User: The target is a nucleotidyltransferase family protein from Planctomycetota. Two sequences to start from.
Target: MNDIRGRREQILQIAARHGADRVRIFGSVSRGEASPASDVDVLVHLADQATLLDQIALKHELEDLLGCTVDVVDDEAVHPALRDDVLAQAVAL
Starting binder: SREFRRSLRIKLLDMAGNVKAGVPPFEALNRFEQAGLAAIARLAKDEEERWRLRQYLLSILDYLYSEIKANDDPEEIARIIEEVAARQ

Here is the predicted structure of the unmutated complex.
């Protein structure tokens, strides 16, 4: 978590280039349960014009920046059964 | 879901043809994405299926994105797309 916050400005700039804002962290990293092999789960709001390819490009650029696997999730496309829990556990970057 | 996969197969073959014809591969991928999203809107019966089909489309888009990023040869890219189409 702290390594991610140390790169906050870079992450937000990358996100903005792909039409993403309201960047949050959730999952095992946000709960302090991450191993070194854990994915970083990133929740974003995507602008109406942003595409799935923007989401994929954002994922790849964050992986390049952070040196680990990143999963980028659109906050409007969370699995319906999990949406409330994901939104409640997500921590602003 | 068989009807969705058949729709994707057709659109992947279209994409491969466009790449062979000189369409930039990322532009062709964007067109495929749009076709895939349209197919989901048409075919998904409920929110659970819409989510599941979207995840399936994302997995194909992510794979093709990575292959296009790693490759400069349009003929090889088209062959990769055709292999993905064959798996649908």
């Amino acid at each position: 978590m702290n390594d991610i916050r140390g790169r906050r400005e870079q992450i937000l700039q990358i996100a903005a280039r792909h039409g993403a804002d309201r960047v949050r962290i959730f999952g095992s990293v946000s709960r302090g349960e991450a191993s070194p092999a854990s994915d970083v789960d990133v929740l974003v709001h995507l602008a109406d014009q942003a595409t799935l390819l923007d989401q994929i490009a954002l994922k790849h650029e964050l992986e390049d920046l952070l040196g680990c696997t990143v999963d980028v999730v659109d906050d409007e496309a969370v699995h319906p059964a999990l949406r409330d829990d994901v939104l409640a556990q997500a921590v602003a970057l | 879901s068989r009807e969705f996969r058949r729709s994707l197969r057709i659109k992947l073959l279209d994409m491969a043809g466009n790449v062979k014809a000189g369409v930039p591969p990322f532009e062709a991928l964007n067109r495929f994405e749009q076709a895939g999203l349209a197919a989901i809107a048409r075919l998904a019966k409920d929110e659970e299926e819409r989510w599941r089909l979207r995840q399936y489309l994302l997995s194909i888009l992510d794979y093709l994105y990575s292959e296009i990023k790693a490759n400069d040869d349009p003929e090889e890219i088209a062959r990769i797309i055709e292999e993905v189409a064959a798996r649908q």
Every structure and every verdict on binding here is computed, and no experiment stands behind any of them. The first mutation is D62Y, on helix 3 of the binder. Relative to the incumbent, would it be expected to raise or lower binding to the target?

Reply: Lower it, most likely, and by a large margin in the predictions. The binder's D62 forms a salt bridge with the target's K59 and a hydrogen bond to the target's H60. Y62 packs against I56 and K59 instead. The likely reason is charge: tyrosine has no negative charge to pair with the lysine, and the added packing doesn't seem to make up for that.

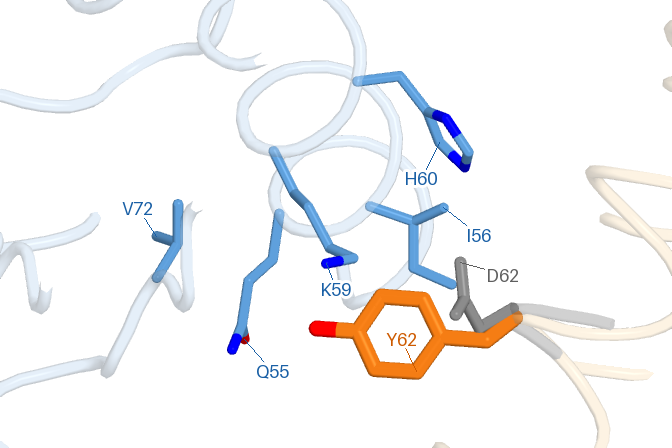
D62Y in close-up, with the old side chain in gray, the new one in orange and the target's Q55, I56, K59, H60 and V72 in blue. Throughout, dashed lines are the polar contacts of just the one model drawn; a bond that most other predictions lack is treated as absent in the text.

User: Next, W51L+L61E, both on helix 3. Does this pair strengthen how the binder holds onto the target?

Reply: No, binding is predicted to get weaker. W51 makes a hydrogen bond to the backbone of the target's A77 and packs on H79; L51 only packs on A77. L61 packs on the target's L52, L53 and I56, while E61 keeps L52 alone. The binder's L37 also loses its contact with L52, though E33 gains a hydrogen bond to the backbone of the target's L53. A plausible reading is that both changes cost something, one a polar aromatic side chain and the other a greasy one, but the pair can't say which matters more.

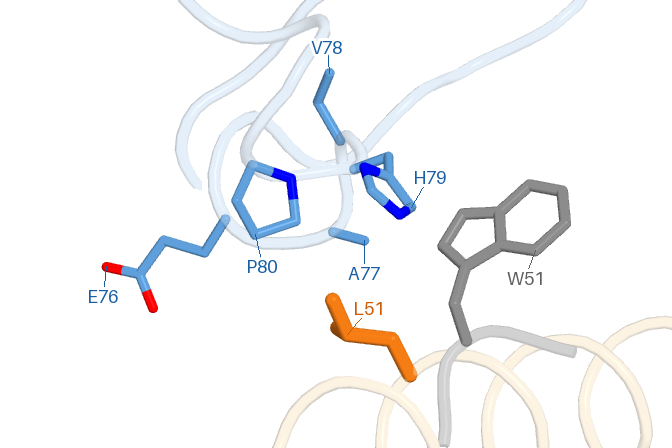
W51L in close-up, beside the target's E76, A77, V78, H79 and P80.

User: What about L61I by itself? How is the thermodynamic favourability of binding affected?

Reply: It goes down, according to the prediction. I61 still packs on the target's L52 but no longer on L53 or I56. Isoleucine is as greasy as leucine and the same size, so the likely problem is shape: its side chain branches closer to the backbone and seems to reach less of this patch.

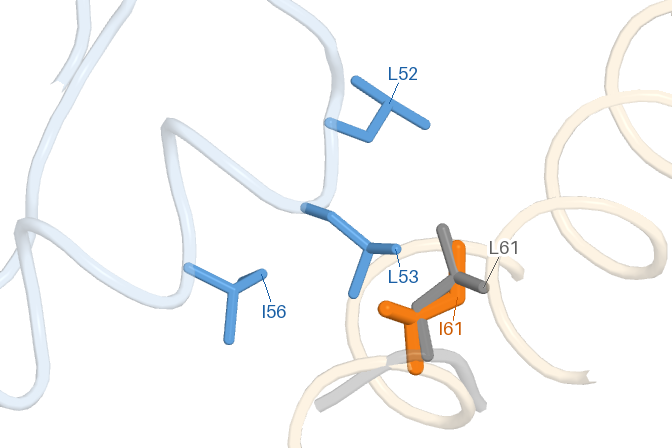
L61I in close-up, beside the target's L52, L53 and I56.

User: Now V84A, on helix 4. Can this variant out-bind the incumbent?

Reply: No, it ties in the predictions. Neither V84 nor A84 has a lasting contact with the target, so trimming this side chain probably leaves the interface as it was.

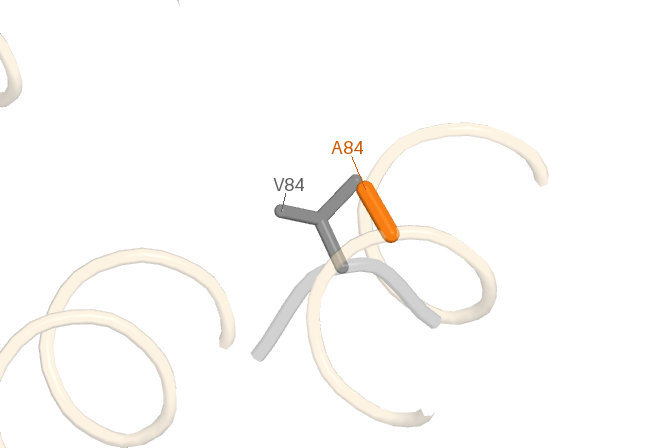
V84A in close-up; no target residue is close enough to be drawn.

User: And A70R, near the end of helix 3? Would it be expected to raise or lower binding?

Reply: Neither; binding is predicted to stay about the same. A70 doesn't contact the target, and R70, though much longer and positively charged, finds no steady partner there either. A charge with nothing to pair with probably adds little.

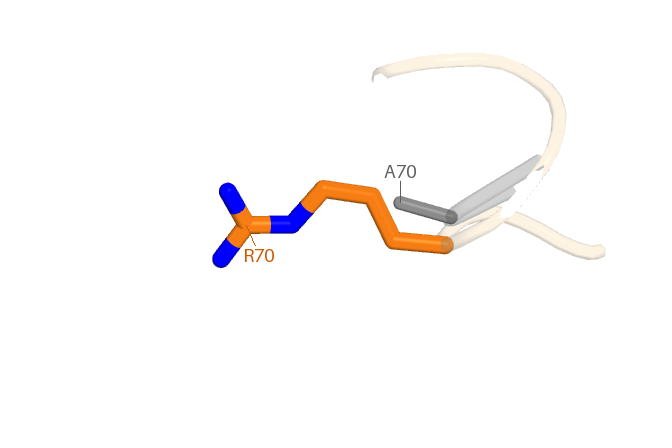
A70R in close-up; no target residue is close enough to be drawn.

User: Take E33K+L58W, one mutation on helix 2 and one on helix 3. Does the pair strengthen the binder's hold?

Reply: No, the predicted binding is far weaker. In the incumbent, E33 packs on the target's L52 and hydrogen-bonds to its backbone, while L58 packs on L52 and I56. With both changed, the model no longer settles on a trustworthy placement, so the new contacts can't be read. Reversing a charge and inserting a bulky ring at a close-packed spot could each be to blame, and nothing here separates them.

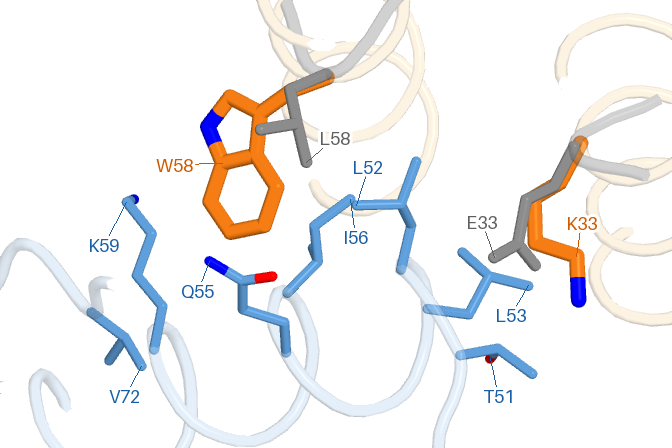
E33K and L58W in close-up, beside the target's T51, L52, L53, Q55, I56, K59 and V72.

User: E33 comes up again in E33H+E48Y, the second mutation being on helix 3. How does this design change the favourability of binding?

Reply: It goes down, by prediction, even though the contacts look richer. H33 keeps the hydrogen bond to the backbone of the target's L52 and packs on T51, L52 and L53. Y48 packs on the target's H79 and P80, but E48's hydrogen bond to H79 is gone, and R54 now packs on L52. Both mutations remove a negative charge, which may be part of the cost, but the contacts alone don't explain the result.

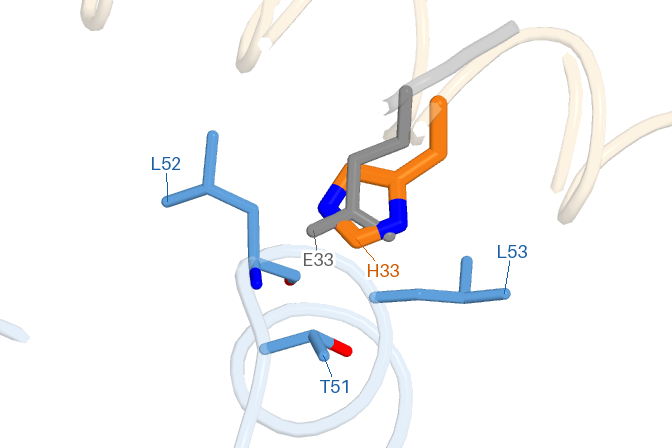
E33H in close-up, beside the target's T51, L52 and L53.

User: Then E48S+L61T, both on helix 3. Can that design out-bind the incumbent?

Reply: No, it falls far short in the predictions. E48 gives up its place beside the target's H79, and L61 its place against L52, L53 and I56. As with E33K+L58W, no reliable placement comes out, so there are no new contacts to interpret. Both replacements are smaller, and threonine is also more polar than leucine, which probably suits that greasy patch poorly. How the loss divides between the two is unknown.

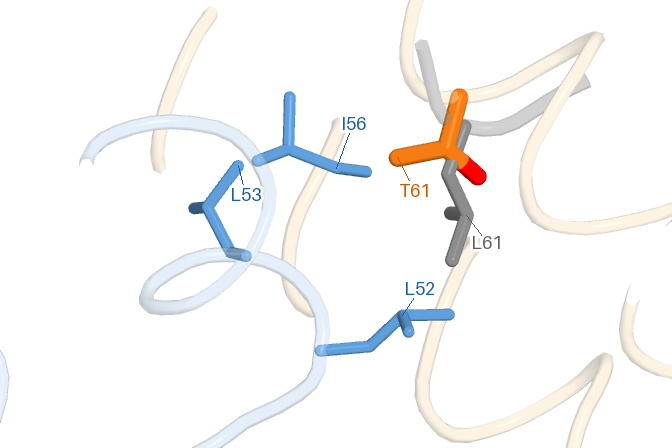
L61T in close-up, beside the target's L52, L53 and I56.

User: L37F, on helix 2, keeps the side chain greasy but makes it bigger. Raise or lower?

Reply: Lower it, most likely. Both L37 and F37 pack on the target's L52, so the list of contacts doesn't show why. One possibility is that the larger aromatic ring fits less comfortably in the same space.

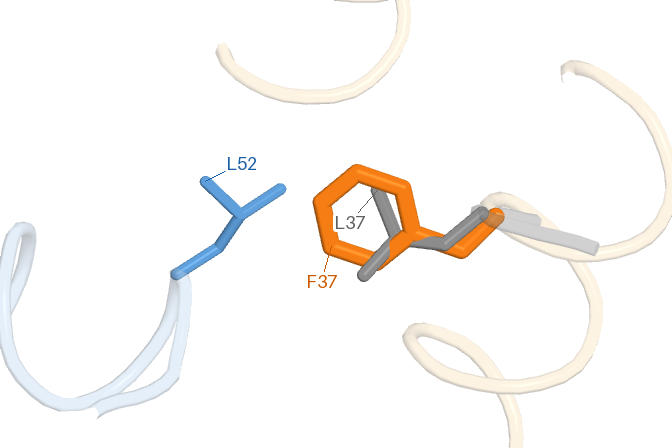
L37F in close-up, beside the target's L52.

User: What of R54P, in the middle of helix 3? Does it strengthen the hold on the target?

Reply: No, binding is predicted to weaken. R54 forms a salt bridge with the target's D74; P54 has no steady contact, and L37 loses its packing on L52 as well. The missing positive charge is a likely cause. Proline also tends to disrupt helices, so a disturbed backbone may contribute.

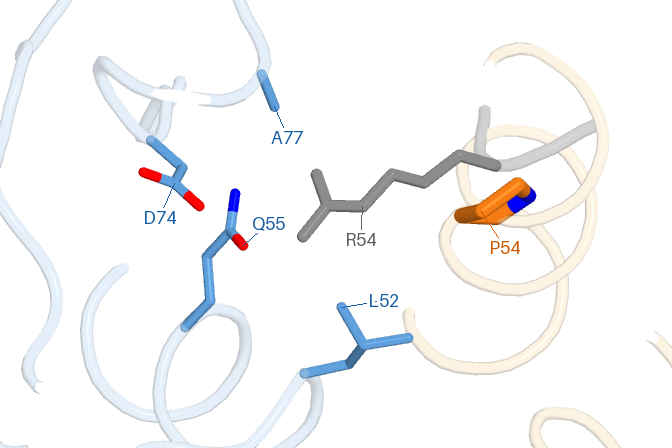
R54P in close-up, beside the target's L52, Q55, D74 and A77.

User: And Y65R, further along the same helix? How does favourability change?

Reply: It drops sharply in the predictions. Y65 packs on the target's I56, A57 and H60, whereas R65 has only faint contact with those three. The binder also shifts on the target, and two salt bridges disappear: D62 with K59, and K69 with the target's D64. Swapping an aromatic ring for a flexible charged chain probably costs the packing that helps hold this end in place.

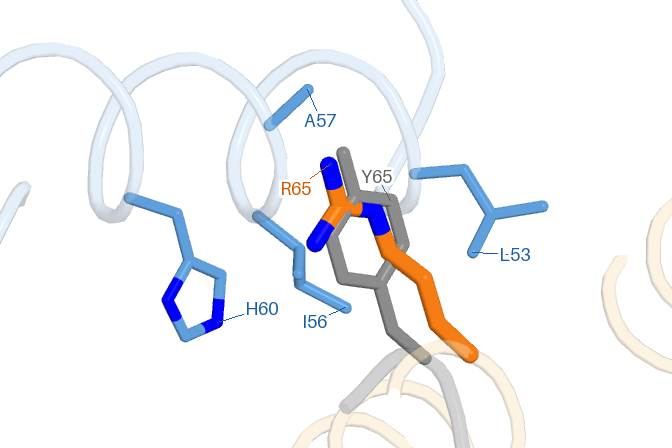
Y65R in close-up, beside the target's L53, I56, A57 and H60.

User: E47D is a gentler change on helix 3: same charge, shorter side chain. Can it out-bind the incumbent?

Reply: No, the prediction is a tie. E47 only grazes the target's P80, and D47 has no steady contact at all. So little was at stake that shortening the side chain probably costs next to nothing.

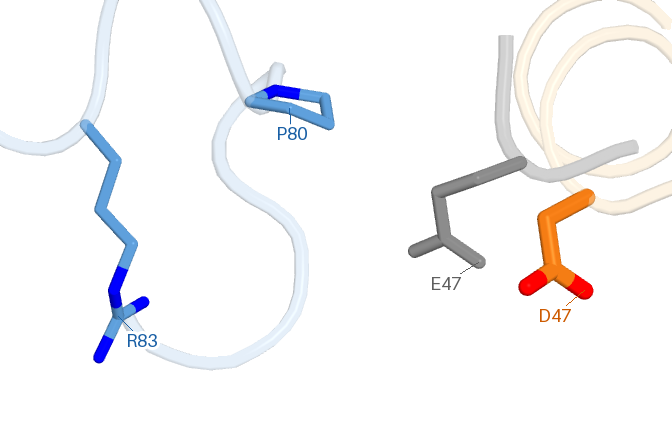
E47D in close-up, beside the target's P80 and R83.

User: A21G is on helix 1. Would it be expected to raise or lower binding?

Reply: Raise it, most likely, so A21G is carried forward and becomes the incumbent. Neither A21 nor G21 touches the target. The new contacts are elsewhere: E47 forms a salt bridge with the target's R83, and R54 a hydrogen bond to Q55. Glycine is smaller and more flexible than alanine, which might let the binder settle a little differently, but the contacts don't show how the mutation would cause this.

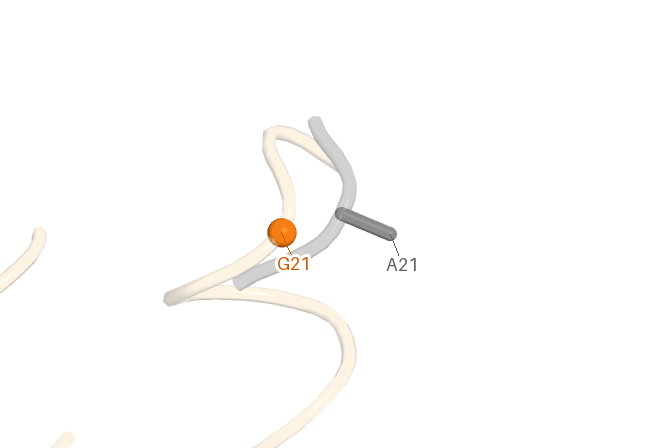
A21G in close-up; no target residue is close enough to be drawn.

User: On top of A21G comes L53Q+S66T, both on the binder's helix 3. Does this pair strengthen the hold?

Reply: Yes, binding is predicted to strengthen, and both mutations join the incumbent. The binder's residue 53 has no steady contact with the target before or after, and residue 66 stays at the fringe of the target's H60. Meanwhile E33 gains packing on T51 and a hydrogen bond to the backbone of the target's own L53, while K69 loses its salt bridge with D64. The gains at E33 may outweigh that loss, but which mutation helps, and how, remains open.

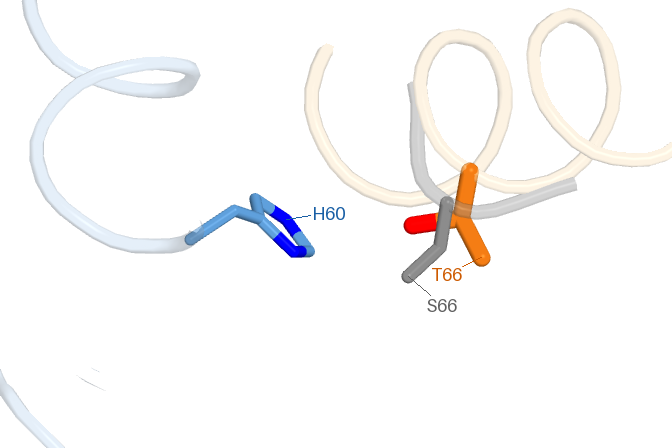
S66T in close-up, beside the target's H60.

User: I10V, back on helix 1, trims a greasy side chain slightly. How does it affect favourability?

Reply: It is predicted to leave it unaffected. Neither I10 nor V10 contacts the target, and the two side chains are much alike, so a neutral result is unsurprising.

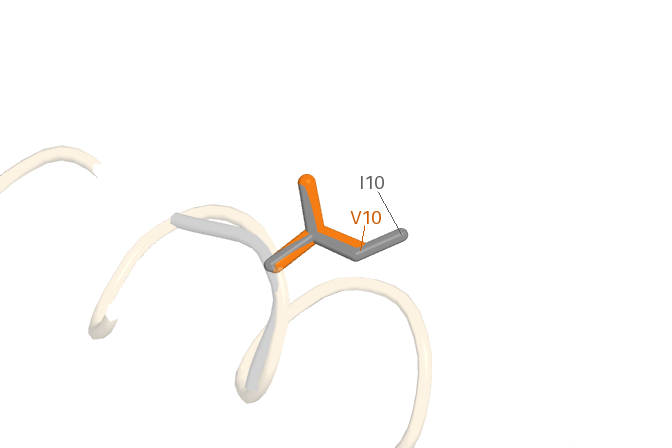
I10V in close-up; no target residue is close enough to be drawn.

User: N30L, on helix 2, turns a polar side chain greasy. Can it out-bind the incumbent?

Reply: Yes, the prediction says it can, and N30L is carried forward. N30 already packs on the target's L53; L30 packs on both L53 and T51. A greasy side chain probably suits the target's leucine better than asparagine's polar amide.

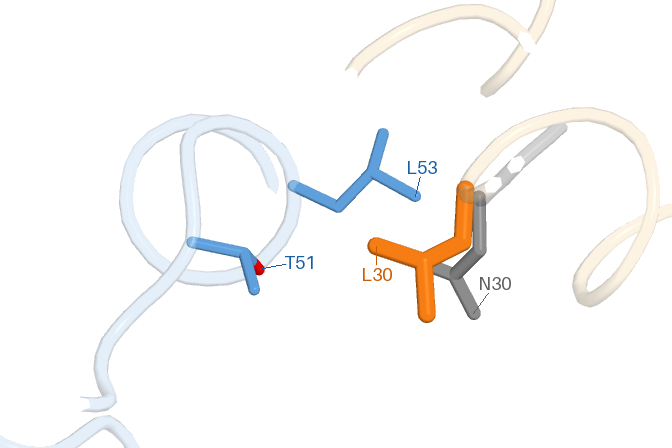
N30L in close-up, beside the target's T51 and L53.

User: Next door is L29H. Raise or lower?

Reply: Neither; it would likely leave binding about where it was. Both L29 and H29 pack on the target's L53. Around them, F26 and Y65 pick up contact with L53 while L61 gives it up. That looks like an exchange of neighbours around one leucine, with no clear net gain.

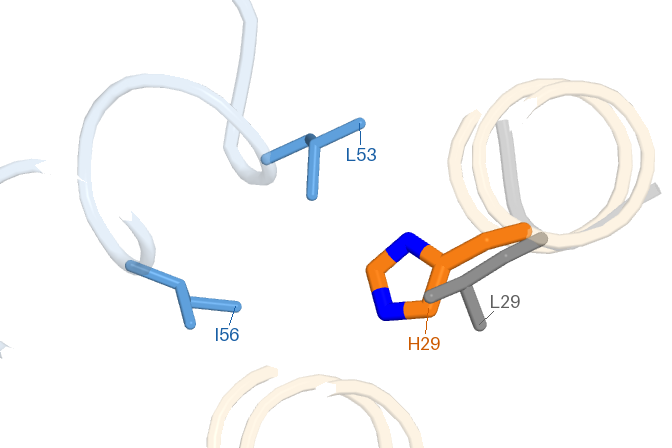
L29H in close-up, beside the target's L53 and I56.

User: W51Q returns to helix 3, this time changing the tryptophan alone. Does it strengthen the binder's hold?

Reply: No, binding is predicted to become far weaker. In the incumbent, W51 hydrogen-bonds to the backbone of A77 and packs on H79 and P80. Q51 has no steady contact. Other packing goes too: L30 on T51, L37 on L52 and E47 on P80. E33 packing on the target's L53 and a restored K69 to D64 salt bridge don't compensate. Glutamine is polar but lacks the broad aromatic surface, which is probably what this spot misses.

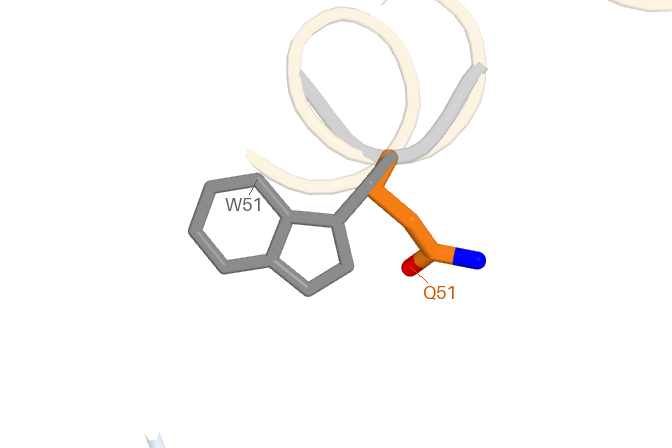
W51Q in close-up, with the old binder laid onto the new pose; no target residue is close enough to be drawn.

User: And L29M, at the position where histidine was tried? How does favourability change?

Reply: It is predicted to hold steady. M29 still packs on the target's L53, and the surroundings shift just as with histidine: F26 and Y65 gain contact with L53, and L61 loses it. Methionine is greasy and similar in size to leucine, so a near match is reasonable.

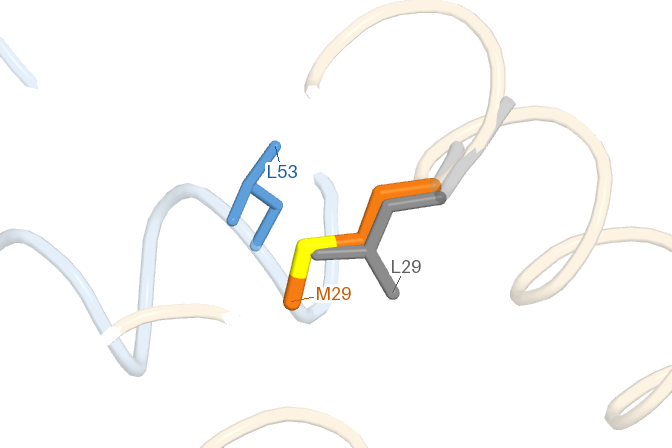
L29M in close-up, beside the target's L53.

User: Which design comes out best overall, and what does this target want from a binder?

Reply: The best is the start plus A21G, L53Q, S66T and N30L, with predicted binding far stronger than the starting design's.
Best binder: SREFRRSLRIKLLDMAGNVKGGVPPFEALLRFEQAGLAAIARLAKDEEERWRQRQYLLSILDYLYTEIKANDDPEEIARIIEEVAARQ

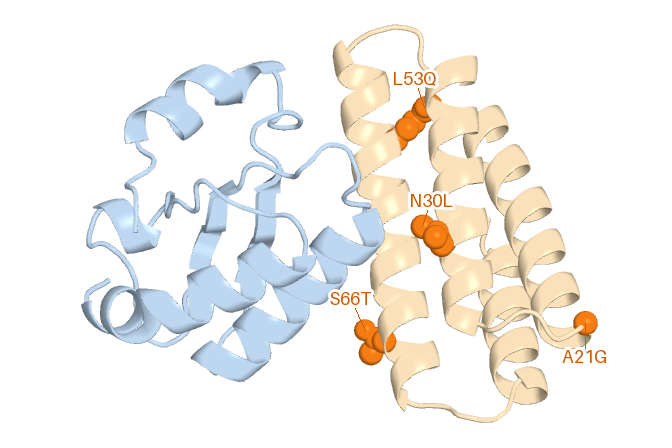
The whole complex, target in pale blue and binder in pale orange, with the side chains that differ from the start as orange spheres.

The predictions favor a greasy face against the target's L52, L53 and I56. L61 and L37 do best as leucine: isoleucine at 61 and phenylalanine at 37 each weaken binding on their own. L58 packs on the same patch, though its only replacement came paired with E33K. Position 30 gains from leucine, while 29 tolerates leucine, histidine or methionine.

Around that face, charge and aromatic rings matter. D62 should stay negative to pair with K59, and R54 suits D74, where proline is a poor choice. W51 fits beside A77, H79 and P80, and Y65 against I56, A57 and H60; replacing either ring with a polar or charged chain is predicted to be very costly. Keeping E33 and E48 looks prudent, but both were changed only alongside other mutations, so their separate worth is uncertain.

The K69 to D64 salt bridge seems dispensable: the best design lacks it, and regaining it doesn't rescue W51Q. Away from the contacts, V84A, A70R and I10V change little, yet A21G helps without touching the target, so distant positions aren't always silent. More contacts don't guarantee a better design either, as E33H+E48Y shows.